User: What is the target, and where is the site?

Model: It is the bacterial nitrogen regulatory protein P-II. The site is a largely hydrophobic set of strands and their neighbouring loops. All structures and outcomes here are computed predictions, with no lab measurement behind them.

User: Here is the target: MKLVIAVVQNDDADAVIDALLEHDFRATRLASTGGFLRRGNTTLLIGVEDAQVDTVLDLIREHAVTRTRQQGPTGEVQPAAATVFVLNLEDYQRL

And the starting 85-residue minibinder: SNAEREFRRGWDLAGIVLPELSMYMKQYGEGDDFEGVEVTEQDVRNMRKAIRFVRRHPNHFGLSPRALRRLIRLAERLIAYAENQ

The two are predicted to dock like this:
Amino acid sequence: MKLVIAVVQNDDADAVIDALLEHDFRATRLASTGGFLRRGNTTLLIGVEDAQVDTVLDLIREHAVTRTRQQGPTGEVQPAAATVFVLNLEDYQRL
Amino acid sequence: SNAEREFRRGWDLAGIVLPELSMYMKQYGEGDDFEGVEVTEQDVRNMRKAIRFVRRHPNHFGLSPRALRRLIRLAERLIAYAENQ
């Protein structure tokens, strides 16, 4: 069992959540907890079986659209549409 | 046990803070240009707790030592920026 933590842009969050639900994945949207990190981003939590991690990542990639973001502080890195952490739930345990 | 509860709370908090910092770094880079960035006292407390947790438990998020150090350094710069306002 894995926990997928995805940070996507606000404009993409509904599309990503809808796509995940259509494929029977449950996504939880976190209420904002910090001031600066709420700047245009939404955090999603998706619990999945190990075999389904790649499917979830593909759905996020498909629905988190790259925006024009040549405004990076250095202008060097193309802005990411999403950032994803995949964590092992084994130690976090059953609820 | 209280130790298990403290671990879980720290793990949960770092699991929120680190991905947000990672996204910030990808969107805005690692520099000190924080123009237009609002960092609240709650953000500072959360970042400090997350840093403390990951220093004690560096392997729980699947990050290389280099990647983790970069996120910690970004958090420290944001904290310093907020406290010098």

Suppose W11K is introduced into the binder. What happens to binding?

Model: It is predicted to improve, making this mutant the current lead. In helix 1, tryptophan rests against target L3, L87 and Y92. Lysine keeps the Y92 contact and hydrogen-bonds to the backbone of target D91, suggesting that a flexible chain with a polar tip suits this loop.

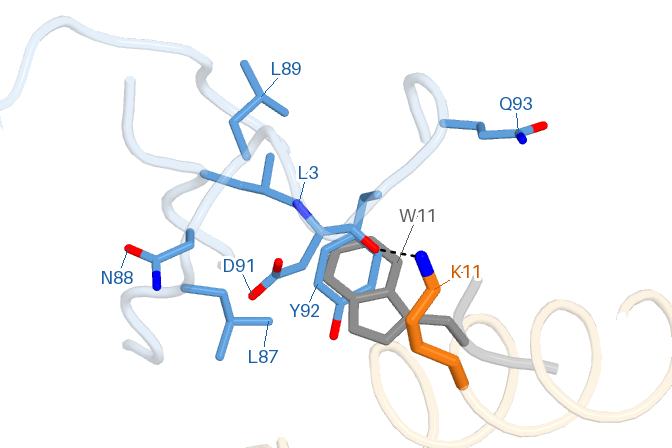
W11K near target L3, L87, D91 and Y92, with the old side chain gray, the new one orange and target residues blue. These views use one predicted model apiece and draw its polar contacts as dashes; the text follows the consensus of the predictions, so the two can differ.

User: Would E38D disrupt binding?

Model: No, predicted binding looks undisturbed, and the lead stays. This loop glutamate only grazes target G35 and L37. Aspartate forms a backbone-to-backbone hydrogen bond with L37, to no evident benefit.

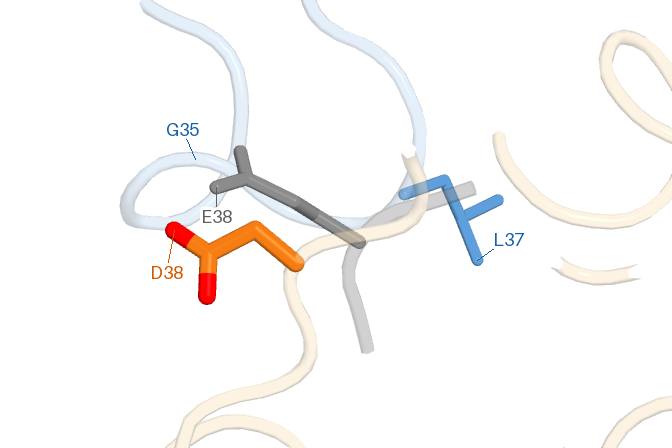
E38D beside target G35 and L37.

User: Does binding rise after M23L+M47R?

Model: No, it is predicted to fall sharply. Binder M23, in helix 1, nestles among target V7, N41, A80, A82 and T83, while M47, in helix 2, meets target F36. The mutant cannot be placed reliably, so neither change can be singled out.

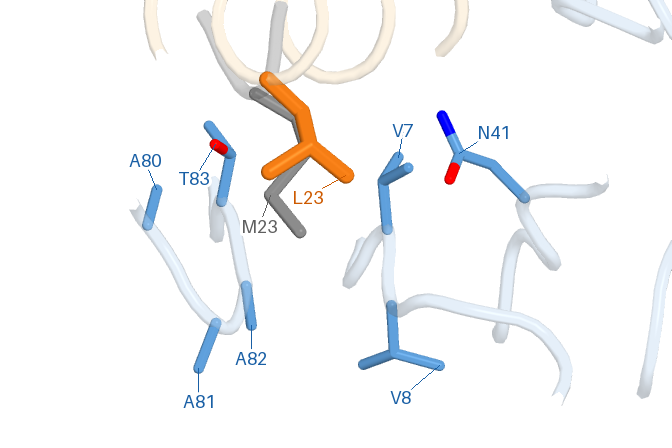
M23L among target V7, N41, A82 and T83.

User: Tighter or looser after V37Y?

Model: Looser, as modelled. The loop valine lies against target L37 and R38, whereas tyrosine only brushes target F36. The ring may be too bulky to settle here.

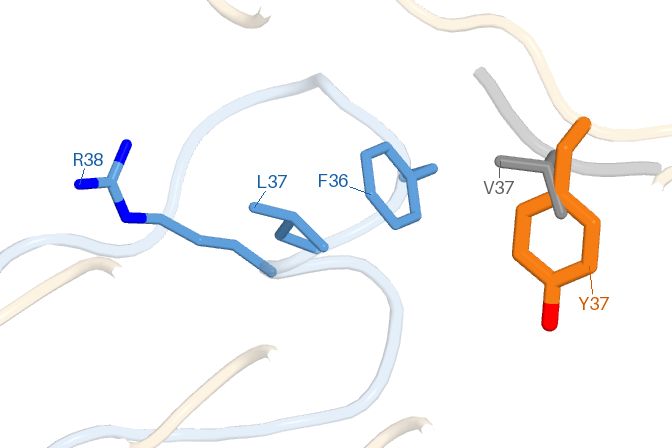
V37Y with target F36, L37 and R38.

User: How does M23I+D33Y affect affinity?

Model: Predicted affinity drops steeply. Binder M23 is well surrounded, while loop residue D33 hardly reaches target R38. Branching at 23 may fit poorly, but with two changes and no dependable structure, that is conjecture.

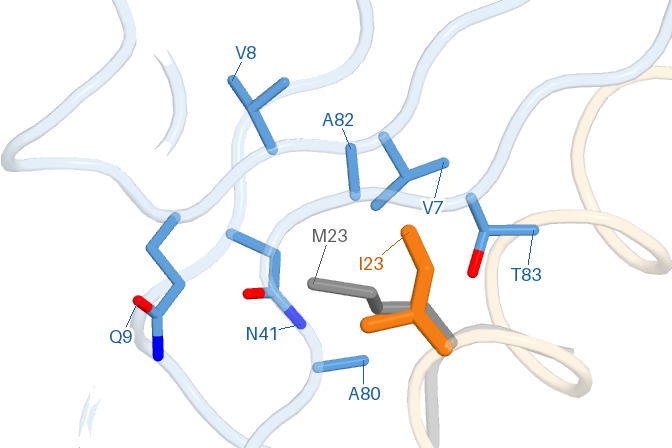
M23I, laid onto the earlier design's pose, near target V7, N41 and T83.

User: Is D12I+K26Q a downgrade from the current lead?

Model: No, it is a large predicted upgrade, and both helix 1 changes carry forward. Position 12 trades a faint contact with target Y92 for faint ones with I5 and L87. Position 26 leaves target A80 and the A82 backbone to hydrogen-bond with T83. The binder also shifts: its I16 meets target I5, and its K11 bonds to the backbone of target N88 instead of D91. The gain may reflect this overall reseating.

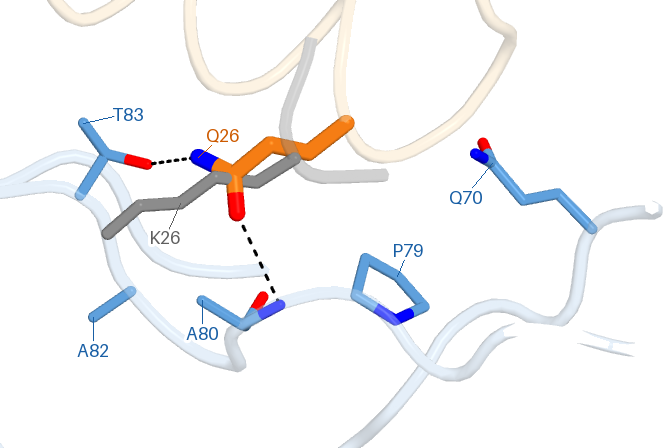
K26Q near target A80, A82 and T83.

User: Suppose F7L+E20H is introduced. What happens?

Model: Binding is expected to weaken greatly. In helix 1, position 7 loses its contact with target Y92. Histidine at 20 keeps glutamate's contact with target F36 and hydrogen bond to T43, and adds V7 and L37. Those additions apparently fail to offset the losses, which include binder loop contacts with target L37 and R38.

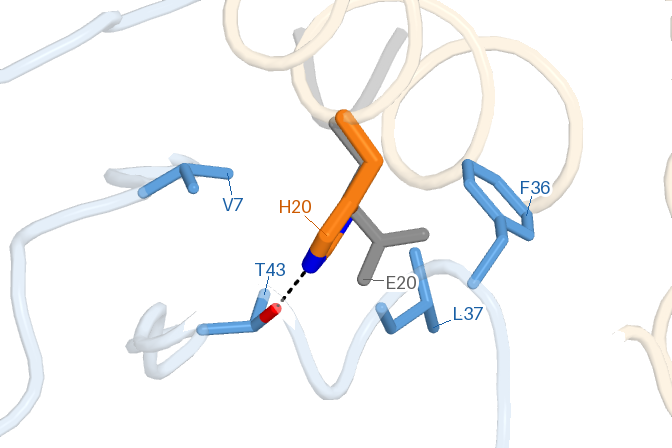
E20H among target V7, F36, L37 and T43.

User: Would P19V+L63Y disrupt binding?

Model: Yes, predicted binding suffers. Valine in helix 1 keeps proline's contacts with target V7, T83 and F85 and adds I5, while loop position 63 stays on F85. However, binder L18 loses F85, so the larger side chains may crowd that ring.

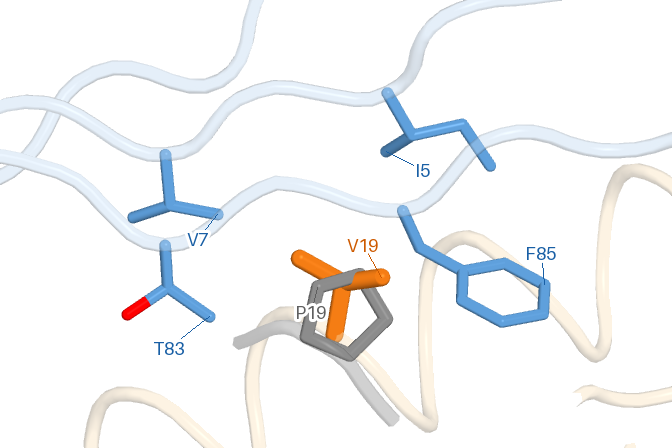
P19V with target I5, V7, T83 and F85.

User: Determine whether binding rises after L21F+L78V.

Model: No, computed binding falls a long way. Position 21 in helix 1 now reaches target L37 as well as F36, but the shortened 78 in helix 3 nearly lets go of L37. Binder Y24, V37 and E38 also lose contacts along that target loop, suggesting a disturbed fit.

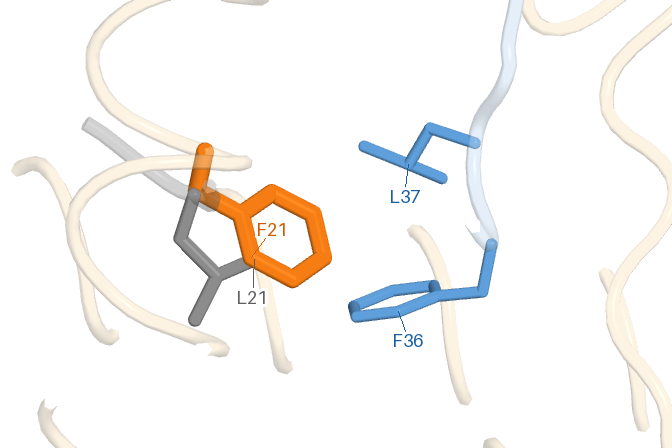
L21F beside target F36 and L37.

User: Tighter or looser after L18K+Y24L?

Model: Much looser, by prediction. In the lead's helix 1, L18 covers target F85, and Y24 lies along target L37 and R39. No trustworthy arrangement emerges for the mutant. Charge in a hydrophobic patch or the missing ring could be responsible.

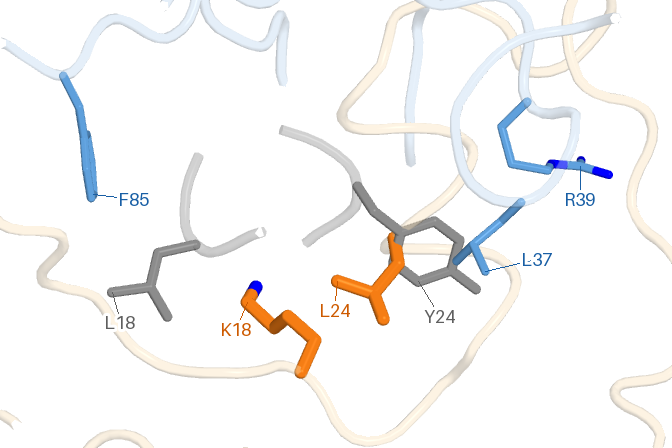
L18K+Y24L, laid onto the earlier design's pose, with target L37, R39 and F85.

User: Evaluate the effect of F7R on affinity.

Model: Modelled affinity decreases greatly. Phenylalanine in helix 1 leans on target Y92, whereas arginine finds no stable partner, and binder L63 loses target F85. This lone change suggests the ring matters, which may also help explain F7L+E20H.

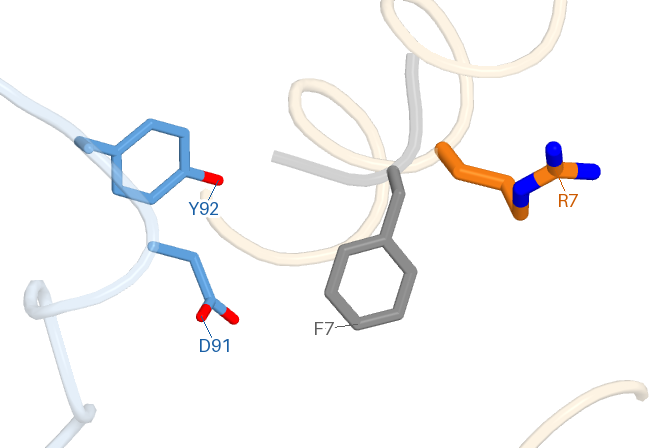
F7R near target D91 and Y92.

User: Should P19A+Y28N be considered a downgrade?

Model: No, it is a large predicted upgrade and becomes the current lead. Alanine retains only target F85 from proline's contacts, and asparagine hydrogen-bonds to target R39, where tyrosine simply rested. Binder E4 gains target Y92, and binder I12 gains target L3 and L89. Both changes lie in helix 1, which removing proline may relax, but their contributions cannot be separated.

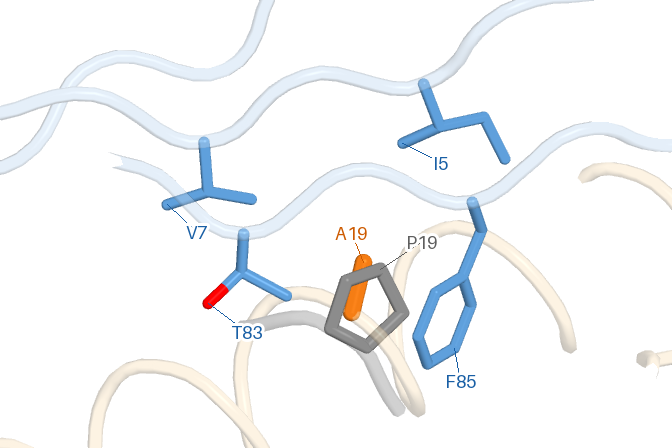
P19A with target I5, V7, T83 and F85.

User: What would happen with Q26E+A80R?

Model: Little change is predicted, so the lead stands. Position 26 gives up target A80 and its hydrogen bond to target T83, which therefore seems dispensable. The binder's own position 80, in helix 3, makes no lasting contact either way.

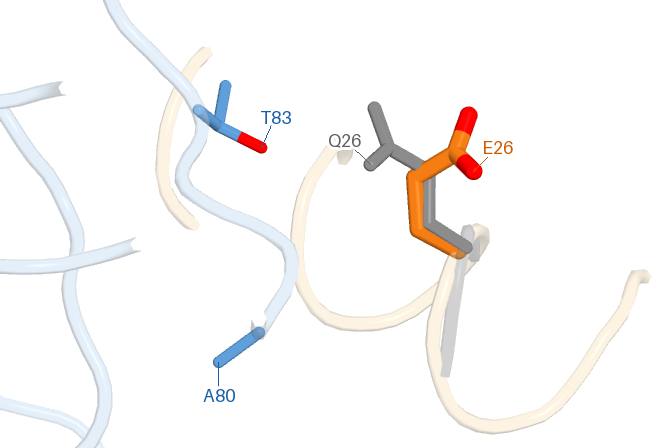
Q26E beside target A80 and T83.

User: Would I12R+E38L disrupt binding?

Model: No, modelled binding holds steady, and neither change is kept. Arginine retains isoleucine's contact with target L3 but loses L89. Leucine in the binder loop still lies against target R38, without glutamate's salt bridge. Both positions appear tolerant.

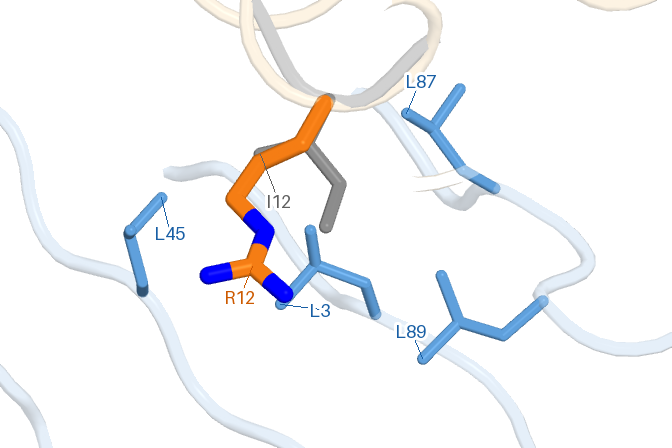
I12R near target L3 and L89.

User: Does binding rise after Q26E+H60Q?

Model: No, it is predicted to stay flat, leaving the lead unchanged. The hydrogen bonds from binder Q26 to target T83 and from binder loop residue H60 to target D91 both fade to glancing contacts, so neither looks essential.

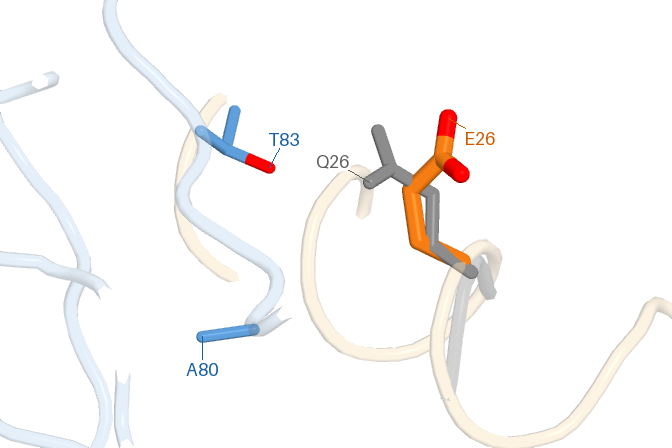
Q26E with target A80 and T83.

User: Tighter or looser after E4F+G15V?

Model: Looser, in the prediction. In helix 1, position 4 keeps target Y92 and adds Q93, while valine presses on target I5 and F85, which glycine only skims. Binder K11, I12 and L18 lose their holds on target N88, L89 and F85, respectively. Valine may wedge the helix away, though E4F could contribute.

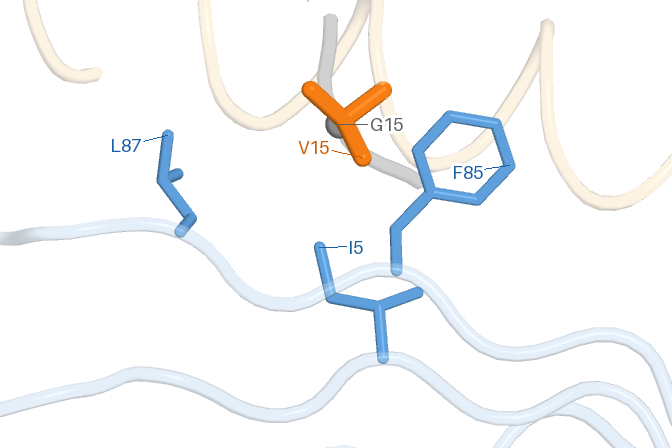
G15V facing target I5, F85 and L87.

User: Which design ranks best overall?

Model: The one carrying W11K+D12I+P19A+K26Q+Y28N, with a confidently modelled interface and predicted binding far better than the start's: SNAEREFRRGKILAGIVLAELSMYMQQNGEGDDFEGVEVTEQDVRNMRKAIRFVRRHPNHFGLSPRALRRLIRLAERLIAYAENQ

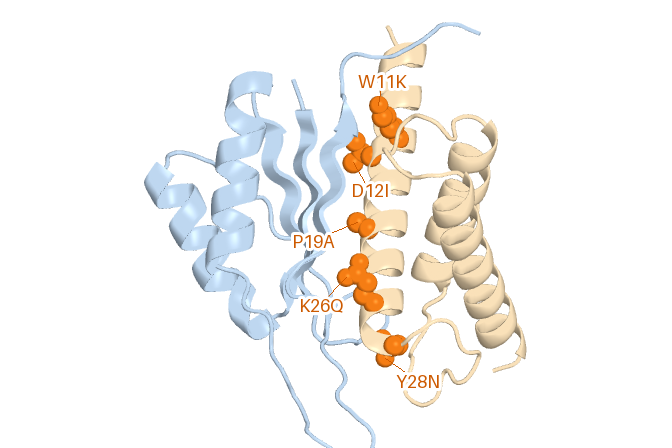
The final complex, with the target pale blue, the binder pale orange and side chains that differ from the start as orange spheres.

User: What does this target want from a binder?

Model: The predictions favor a helix laid across the target's strands, with an aromatic ring at binder position 7 against target Y92 and lysine at 11 reaching target N88 and D91. In the best design, hydrophobic I16 covers target I5, L30 and L45, while binder L18 and A19 meet target F85 and unbranched M23 fits between target V7 and T83. Binder L21, Y24, V37 and L78 hold the target's F36 and L37, and binder N28 hydrogen-bonds to target R39. Binder positions 12, 26, 38 and 60 appear more forgiving.

The predictions disfavor arginine at binder position 7 and tyrosine at 37. Less certainly, since these changes come in pairs, they disfavor extra bulk at 15, 19 or 21, charge at 18, branching at 23 and smaller side chains at 24 or 78. Overall, they favor side chains that let their neighbours stay seated over those that merely add local contacts.